User: What is the target, and where does the binder sit on it? Here are the sequences.

Target: MYLNVVDVEATCWDGEPPPGERQEIIEIGLTVVDLVARERVAKHRILVRPATSRVSAFCTELTGLTQDEVDGGISFAEACKELAKTYGSGQFPWASWGDYDRKQFITQCDRTGVRYPFNQVHVNAKLVFTEARGLRRRPGMAKALELAGLPLEGRHHSGADDAWNIAAVVLQLVEAGDWPTPVN

Starting binder: VIDDFSEEELDEIYEKYKEDIDISPYINLSESQVERLIDKLAAAGDYDKLLKAVALYYQNFQLQ

A model of the two together, with the target as the first chain:
Amino acid sequence: MYLNVVDVEATCWDGEPPPGERQEIIEIGLTVVDLVARERVAKHRILVRPATSRVSAFCTELTGLTQDEVDGGISFAEACKELAKTYGSGQFPWASWGDYDRKQFITQCDRTGVRYPFNQVHVNAKLVFTEARGLRRRPGMAKALELAGLPLEGRHHSGADDAWNIAAVVLQLVEAGDWPTPVN
Amino acid sequence: VIDDFSEEELDEIYEKYKEDIDISPYINLSESQVERLIDKLAAAGDYDKLLKAVALYYQNFQLQ
């Protein structure tokens, strides 16, 4: 039984996007969690080449990604195909910290006509953590690691590293019996 | 920086700036992007933009 933990970065601007440009996913971080063995078993990074937008200086400041890096990525259509064919994104449940990542995929798949690659079972790990801990505020990932007594591994705000760290919080919830049972 | 605000401070900031949220150029940023924006605005001393970004954060990531 696997769970795909996902974190994305997208193009963004200090202000209105230039004419004809819209947000596009440019990095997909994926950590595969084995729910039976209760361990993170894979860490993947997919760079995605934007079709209609460019990586602004503002976007680089917030994401650490450069235009040169994302130019070397695969298309969004190819990335969704890789998620489905290589990582079983349609077969296994998935999770993210909040709803942003799910909404970004829905919006971009609708706009481009690319088939949505994920299973209908999505868990908002932020809400699960918030409820399990009885918290009034919904913590961002860095605060959740602190509250969980878990280290921040790698570089915060990197999609692959963020997905890896989110998965550590998820595993703590699984160990405590607080993670919801997947239902297809 | 965002974690330094009390619940009362967040409520006051939200009430003051809530009319500006829907027209914010940052309305579509992720939580982590808004957190980094807030850190940058605080470091720059751009306090009007900072408080507007905090109100956006509260609405989009704490109330939903």

Expert: The target is a 3'-5' exonuclease from Kribbella, possibly one domain of it. Its site includes a nonpolar patch (C12, F58, L62), the acidic E9 near H157, and a basic loop (R136 to R138). The 64-residue minibinder lays helix 2 against the patch, while helices 1 and 3 reach the loop. All structures and binding outcomes here are computed, not measured.

User: What does R36M do in the first round?

Expert: It ranks about level with the start, which remains the running best. In binder helix 2, R36 forms a salt bridge with target E9 and hydrogen bonds with target H157 and the L62 backbone. Methionine loses these but still rests against L62 and H157, suggesting that packing is much of this position's job.

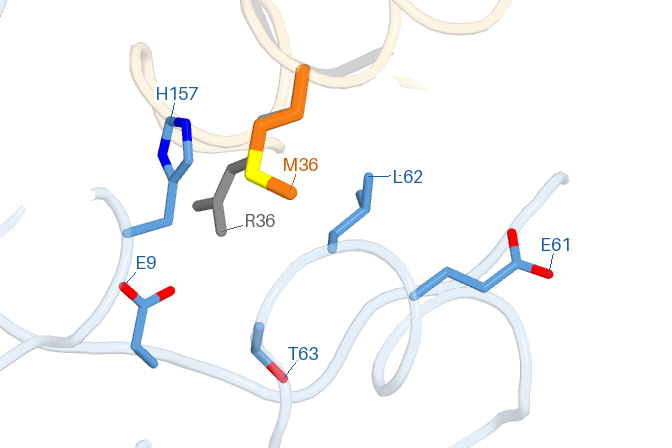
R36M near target E9, L62 and H157, with the old side chain gray, the new one orange and target residues blue. Only one of the repeated predictions is pictured each time, with dashes for its possible hydrogen bonds; the text follows the consensus of the predictions, so the two can differ.

User: What about E7H/Q62L?

Expert: Predicted affinity is higher, and this becomes the running best. In helix 1, histidine stays against target R137 but gives up the salt bridge to R136. In helix 3, binder L62 hydrogen-bonds through its main chain to the backbone of target R138, which glutamine also bonded. Elsewhere, binder L29 gains contact with target F58, and binder S32 with target H157. This round alone cannot divide the credit.

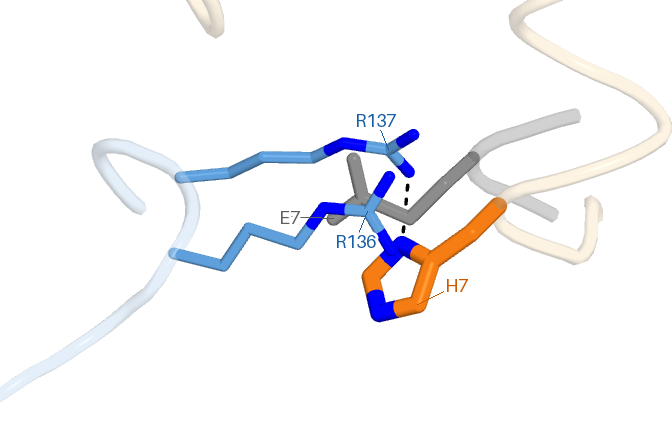
E7H beside target R136 and R137.

User: And H7Q?

Expert: The ranking hardly moves, so H7 stays. Glutamine only grazes target R137, where histidine leans on it, so that packing appears to contribute little.

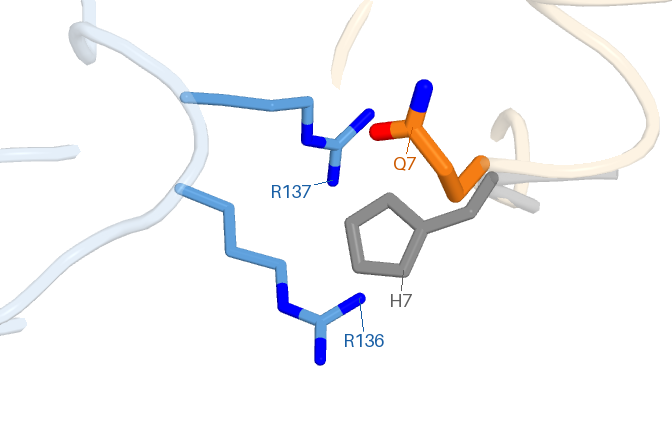
H7Q with target R136 and R137.

User: How does Q33H/L62V fare?

Expert: It is inferior by the score and is dropped. In helix 2, Q33 hydrogen-bonds to the target's A10 backbone and touches its C12 and L62. Histidine keeps the L62 contact but swaps the others for target E9 and T63. Binder V62 meets target R137 and loses the backbone bond to R138. Either mutation could be responsible.

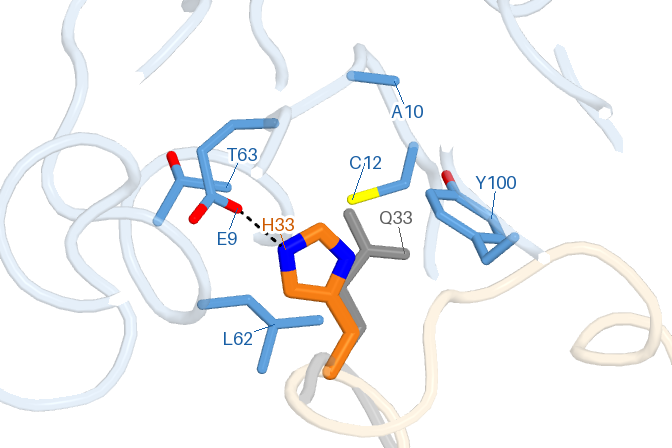
Q33H among target E9, A10, C12, L62 and T63.

User: What happens with P25H?

Expert: It ranks far lower, so proline stays. Both residues touch target G15 from the binder loop before helix 2. Although new hydrogen bonds appear elsewhere, binder Y26, S32 and Q33 lose contacts with target F58, H157 and C12, respectively. Proline restricts the backbone, so it may hold this stretch in a shape that fits the site.

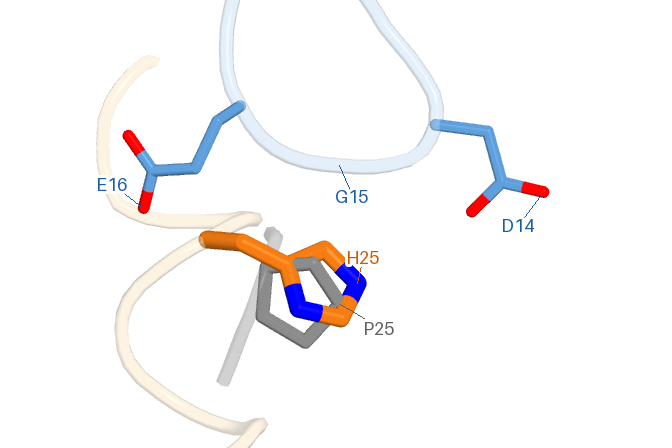
P25H near target D14, G15 and E16.

User: And D11A/Y57F?

Expert: Predicted affinity is much lower, and neither mutation is kept. Position 11 in helix 1 has no stable target contact with either side chain, and Y57 in helix 3 merely brushes target G140, which phenylalanine does not. These contacts don't explain so large a drop, though binder S32, Q33 and R36 all lose hydrogen bonds, hinting at an indirect effect.

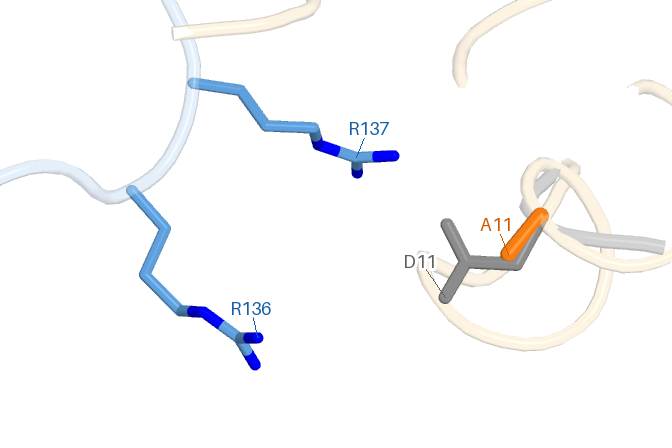
D11A with target R136 and R137.

User: What does F61R give?

Expert: A far lower rank, so F61 remains in helix 3. Its backbone hydrogen-bonds to target K126. Arginine instead bonds to target R138 and lies against R138 and P139, while binder L62 loses its backbone pairing with R138. The new contacts may come at the cost of a better arrangement of the binder's tail.

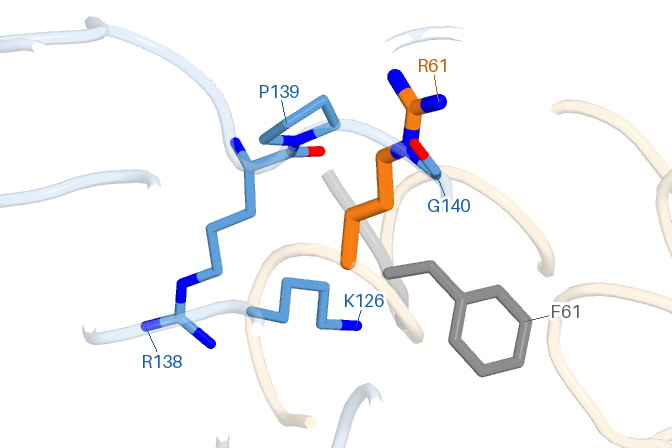
F61R near target K126, R138 and P139.

User: How about R36K?

Expert: The score is essentially unchanged, and arginine stays. Lysine loses the hydrogen bonds to the target backbone at E61 and L62 but retains the packing against target L62 and H157. As with methionine, a long, flexible side chain seems sufficient.

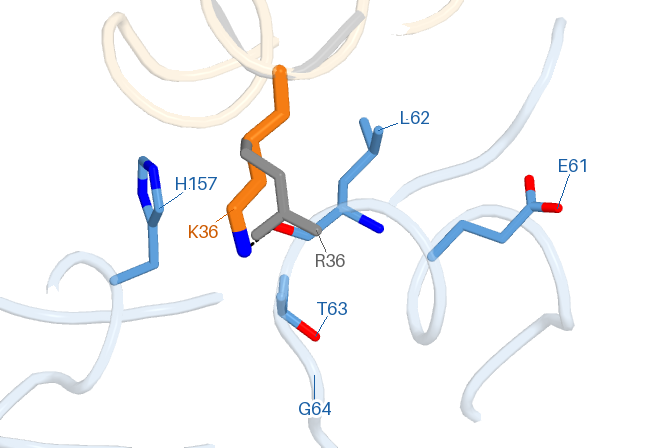
R36K beside target E61, L62 and H157.

User: What about H7E?

Expert: It is superior by the score and becomes the running best. The restored glutamate still lies against target R137 and adds a salt bridge to it, while binder E35 gains contact with target H157. An acid suits this basic loop, though the gain need not come from the salt bridge itself. The design now differs from the start only by Q62L, which points to that mutation as the helpful part of E7H/Q62L.

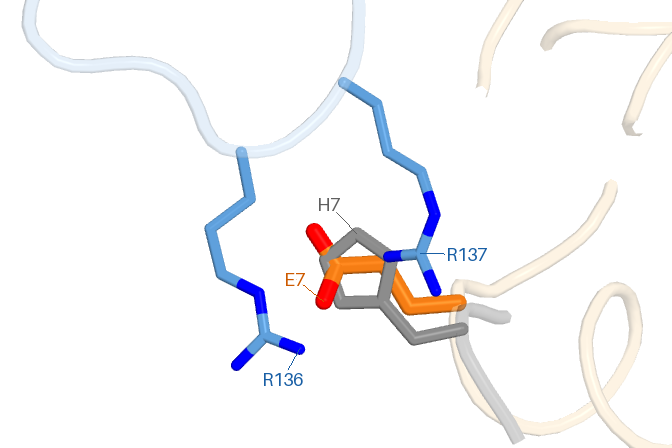
H7E next to target R136 and R137.

User: And L63K?

Expert: This ranks higher and is carried forward, making Q62L/L63K the running best. Either residue at this tail position bonds to target R138 through its own backbone. With lysine, the backbones of binder N60 and F61 also bond to R138, and binder L37 reaches target L62. Lysine's side chain shows no target contact, so the benefit may be indirect, perhaps from a polar residue letting the tail settle better.

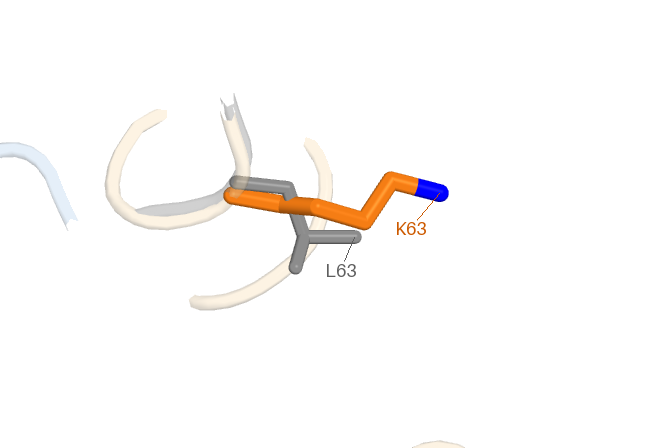
L63K, with no target residue near enough to draw.

User: What does Q33I do?

Expert: Predicted affinity is far lower, so glutamine is retained. Isoleucine still touches target L62 but loses C12 and the hydrogen bond to the A10 backbone. Binder N28, L29 and S32 lose contacts too, and new salt bridges from binder R36 to target E9 and D162 evidently don't compensate. Glutamine's reach and polar tip probably help seat helix 2 in a way that a branched hydrocarbon cannot.

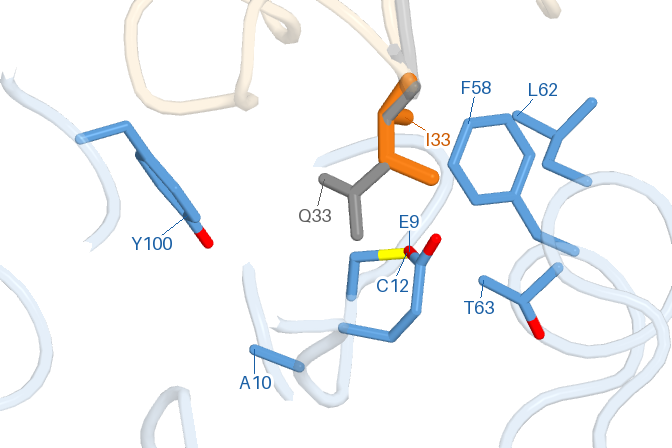
Q33I among target A10, C12 and L62.

User: How does S32E/L62G turn out?

Expert: It is far inferior by the score and is discarded. In helix 2, S32 hydrogen-bonds to target H157. Glutamate loses that bond and brings a negative charge close to target D7, E9 and D162. Binder G62 preserves the backbone pairing with target R138. Charge repulsion is the likelier cause, though this round alone doesn't separate the mutations.

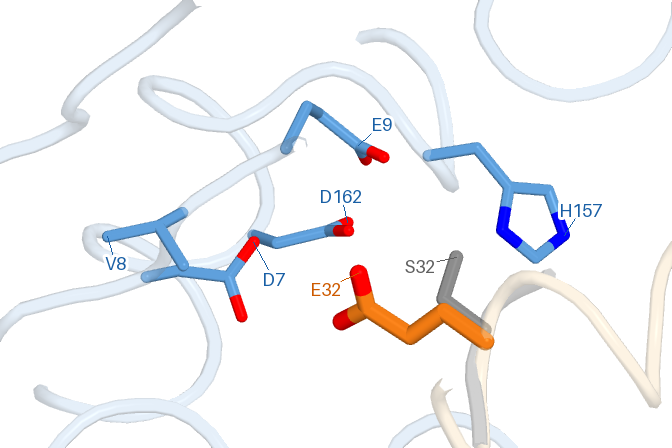
S32E near target D7, E9, H157 and D162.

User: And Y26F/N60Q?

Expert: The pair ranks lower and is not kept. In the binder loop, phenylalanine still sits against target D14 and F58 but lacks the hydroxyl that bonds to D14. In helix 3, Q60 loses the backbone bond that N60 makes to target R138, and binder F61 loses its own. Either set of losses could matter.

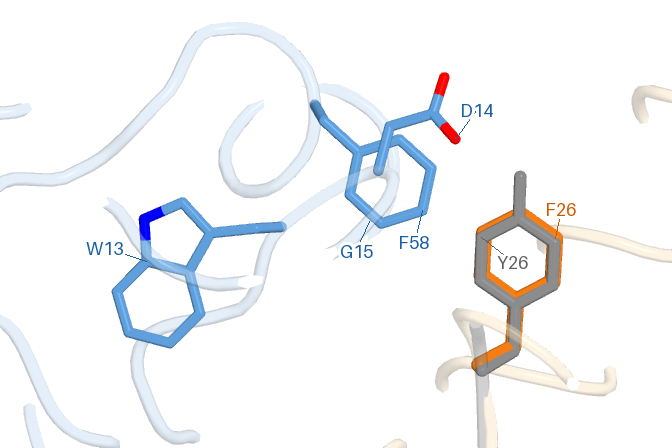
Y26F beside target D14 and F58.

User: What about L37M?

Expert: Much lower predicted affinity leaves leucine in place. From helix 2, L37 touches both target F58 and L62, whereas methionine reaches only F58. Binder E7, N60 and Q64 also lose contacts with the target's basic loop region. Leucine's branched shape may fit this patch in a way that hydrophobicity alone cannot match.

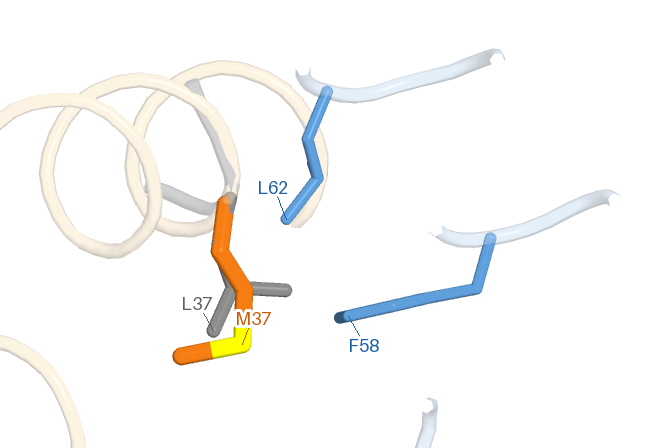
L37M with target F58 and L62.

User: How does E7Q compare?

Expert: It is about even with the running best, which keeps E7. Glutamate here forms salt bridges with target R136 and R137, while glutamine only skims R137. Binder L62 and Q64 pick up contacts with R137 and may compensate. So although glutamate outranks histidine in an earlier round, its charge looks dispensable in this design.

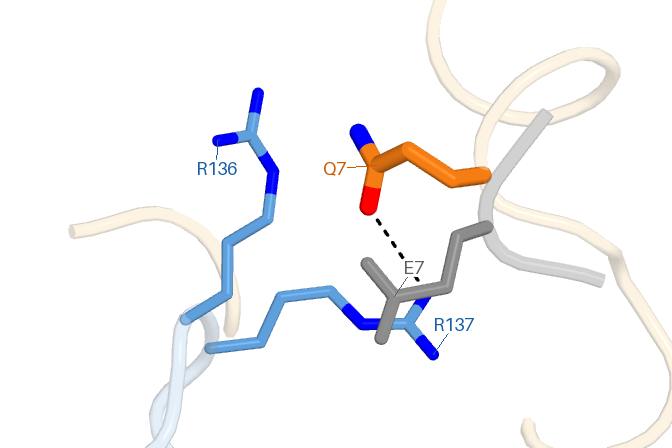
E7Q near target R136 and R137.

User: What happens with E31D/R36H?

Expert: The design ranks far lower, and both helix 2 mutations are dropped. The shorter D31 keeps the salt bridge to target K126. H36 retains the contacts with target L62 and H157 but loses the bond to the E61 backbone. Binder Q33 also loses its hold on target A10 and C12. Shorter side chains may shift the helix, but neither mutation can be singled out.

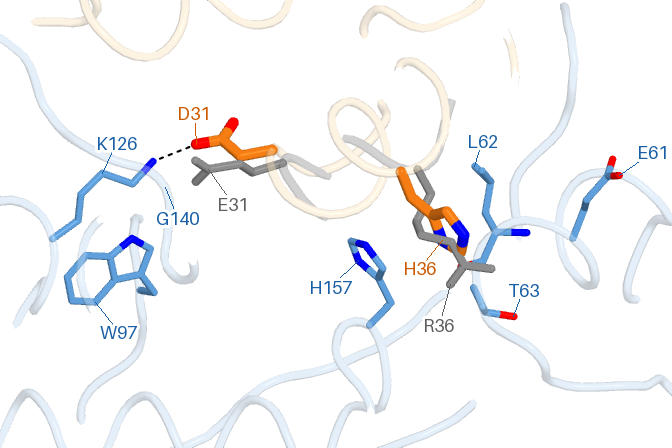
E31D/R36H with target E61, L62, K126 and H157.

User: And S30M?

Expert: By the score it is much inferior, so serine stays. Both residues touch target Y100 from just before helix 2. Binder Q33 gains a bond to target Q23, but binder N28, L29 and S32 lose contacts with target Q23, C12 and H157, respectively. Methionine may be too bulky here, and serine often stabilizes the start of a helix.

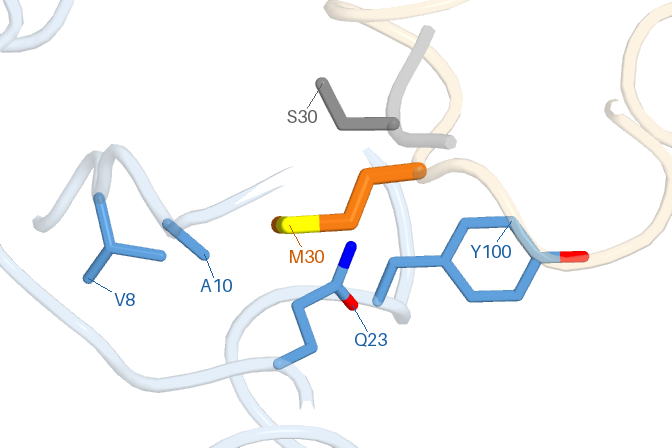
S30M near target Q23 and Y100.

User: What does L62G do alone?

Expert: Predicted affinity is about the same, and the binder keeps leucine. Glycine preserves the backbone pairing with target R138, although some contacts elsewhere are lost. The leucine side chain therefore seems unnecessary here, and the contacts don't clearly explain the earlier gain from Q62L. This result also points to S32E as the source of the large drop with S32E/L62G.

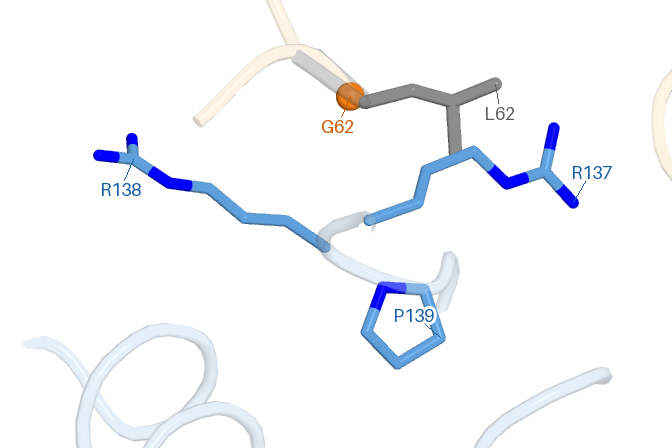
L62G beside target R137, R138 and P139.

User: Which design is best overall?

Expert: The starting binder with Q62L/L63K. It ranks far higher than the start, and its interface is predicted with confidence.

Final binder: VIDDFSEEELDEIYEKYKEDIDISPYINLSESQVERLIDKLAAAGDYDKLLKAVALYYQNFLKQ

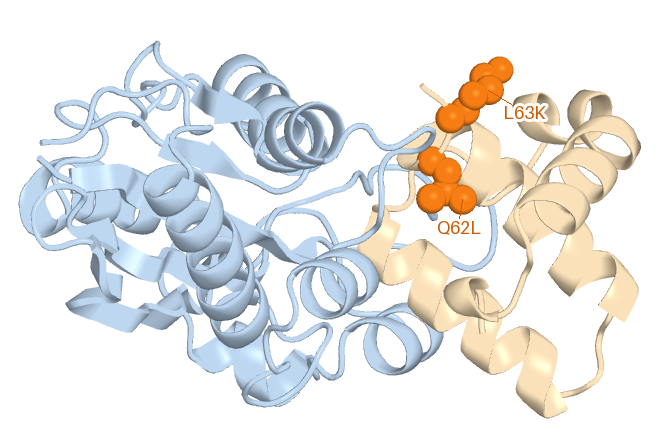
The whole final complex, with the target pale blue, the binder pale orange and the Q62L/L63K side chains as orange spheres.

User: What does this target want from a binder?

Expert: The predictions favor a close fit along binder helix 2 and the loop before it. That means a rigid proline at 25, a small serine at 30, serine at 32 to bond with target H157, glutamine at 33 to reach the target's A10 backbone, and leucine at 37 against target F58 and L62. Binder position 36 accepts arginine, lysine or methionine, all long and flexible. Binder Y26 and E31 supply polar contacts to target D14 and K126, but the case for keeping them, like binder D11, Y57 and N60, rests on paired mutations.

At the binder's tail, the predictions favor backbone hydrogen bonds to target R138, with phenylalanine at 61, leucine or glycine at 62, and lysine over leucine at 63. Binder position 7 can be glutamate or glutamine.

They disfavor an acid at binder position 32, beside the target's acidic cluster, as well as histidine at 25, methionine at 30 or 37, isoleucine at 33 and arginine at 61, even where such mutations create new contacts.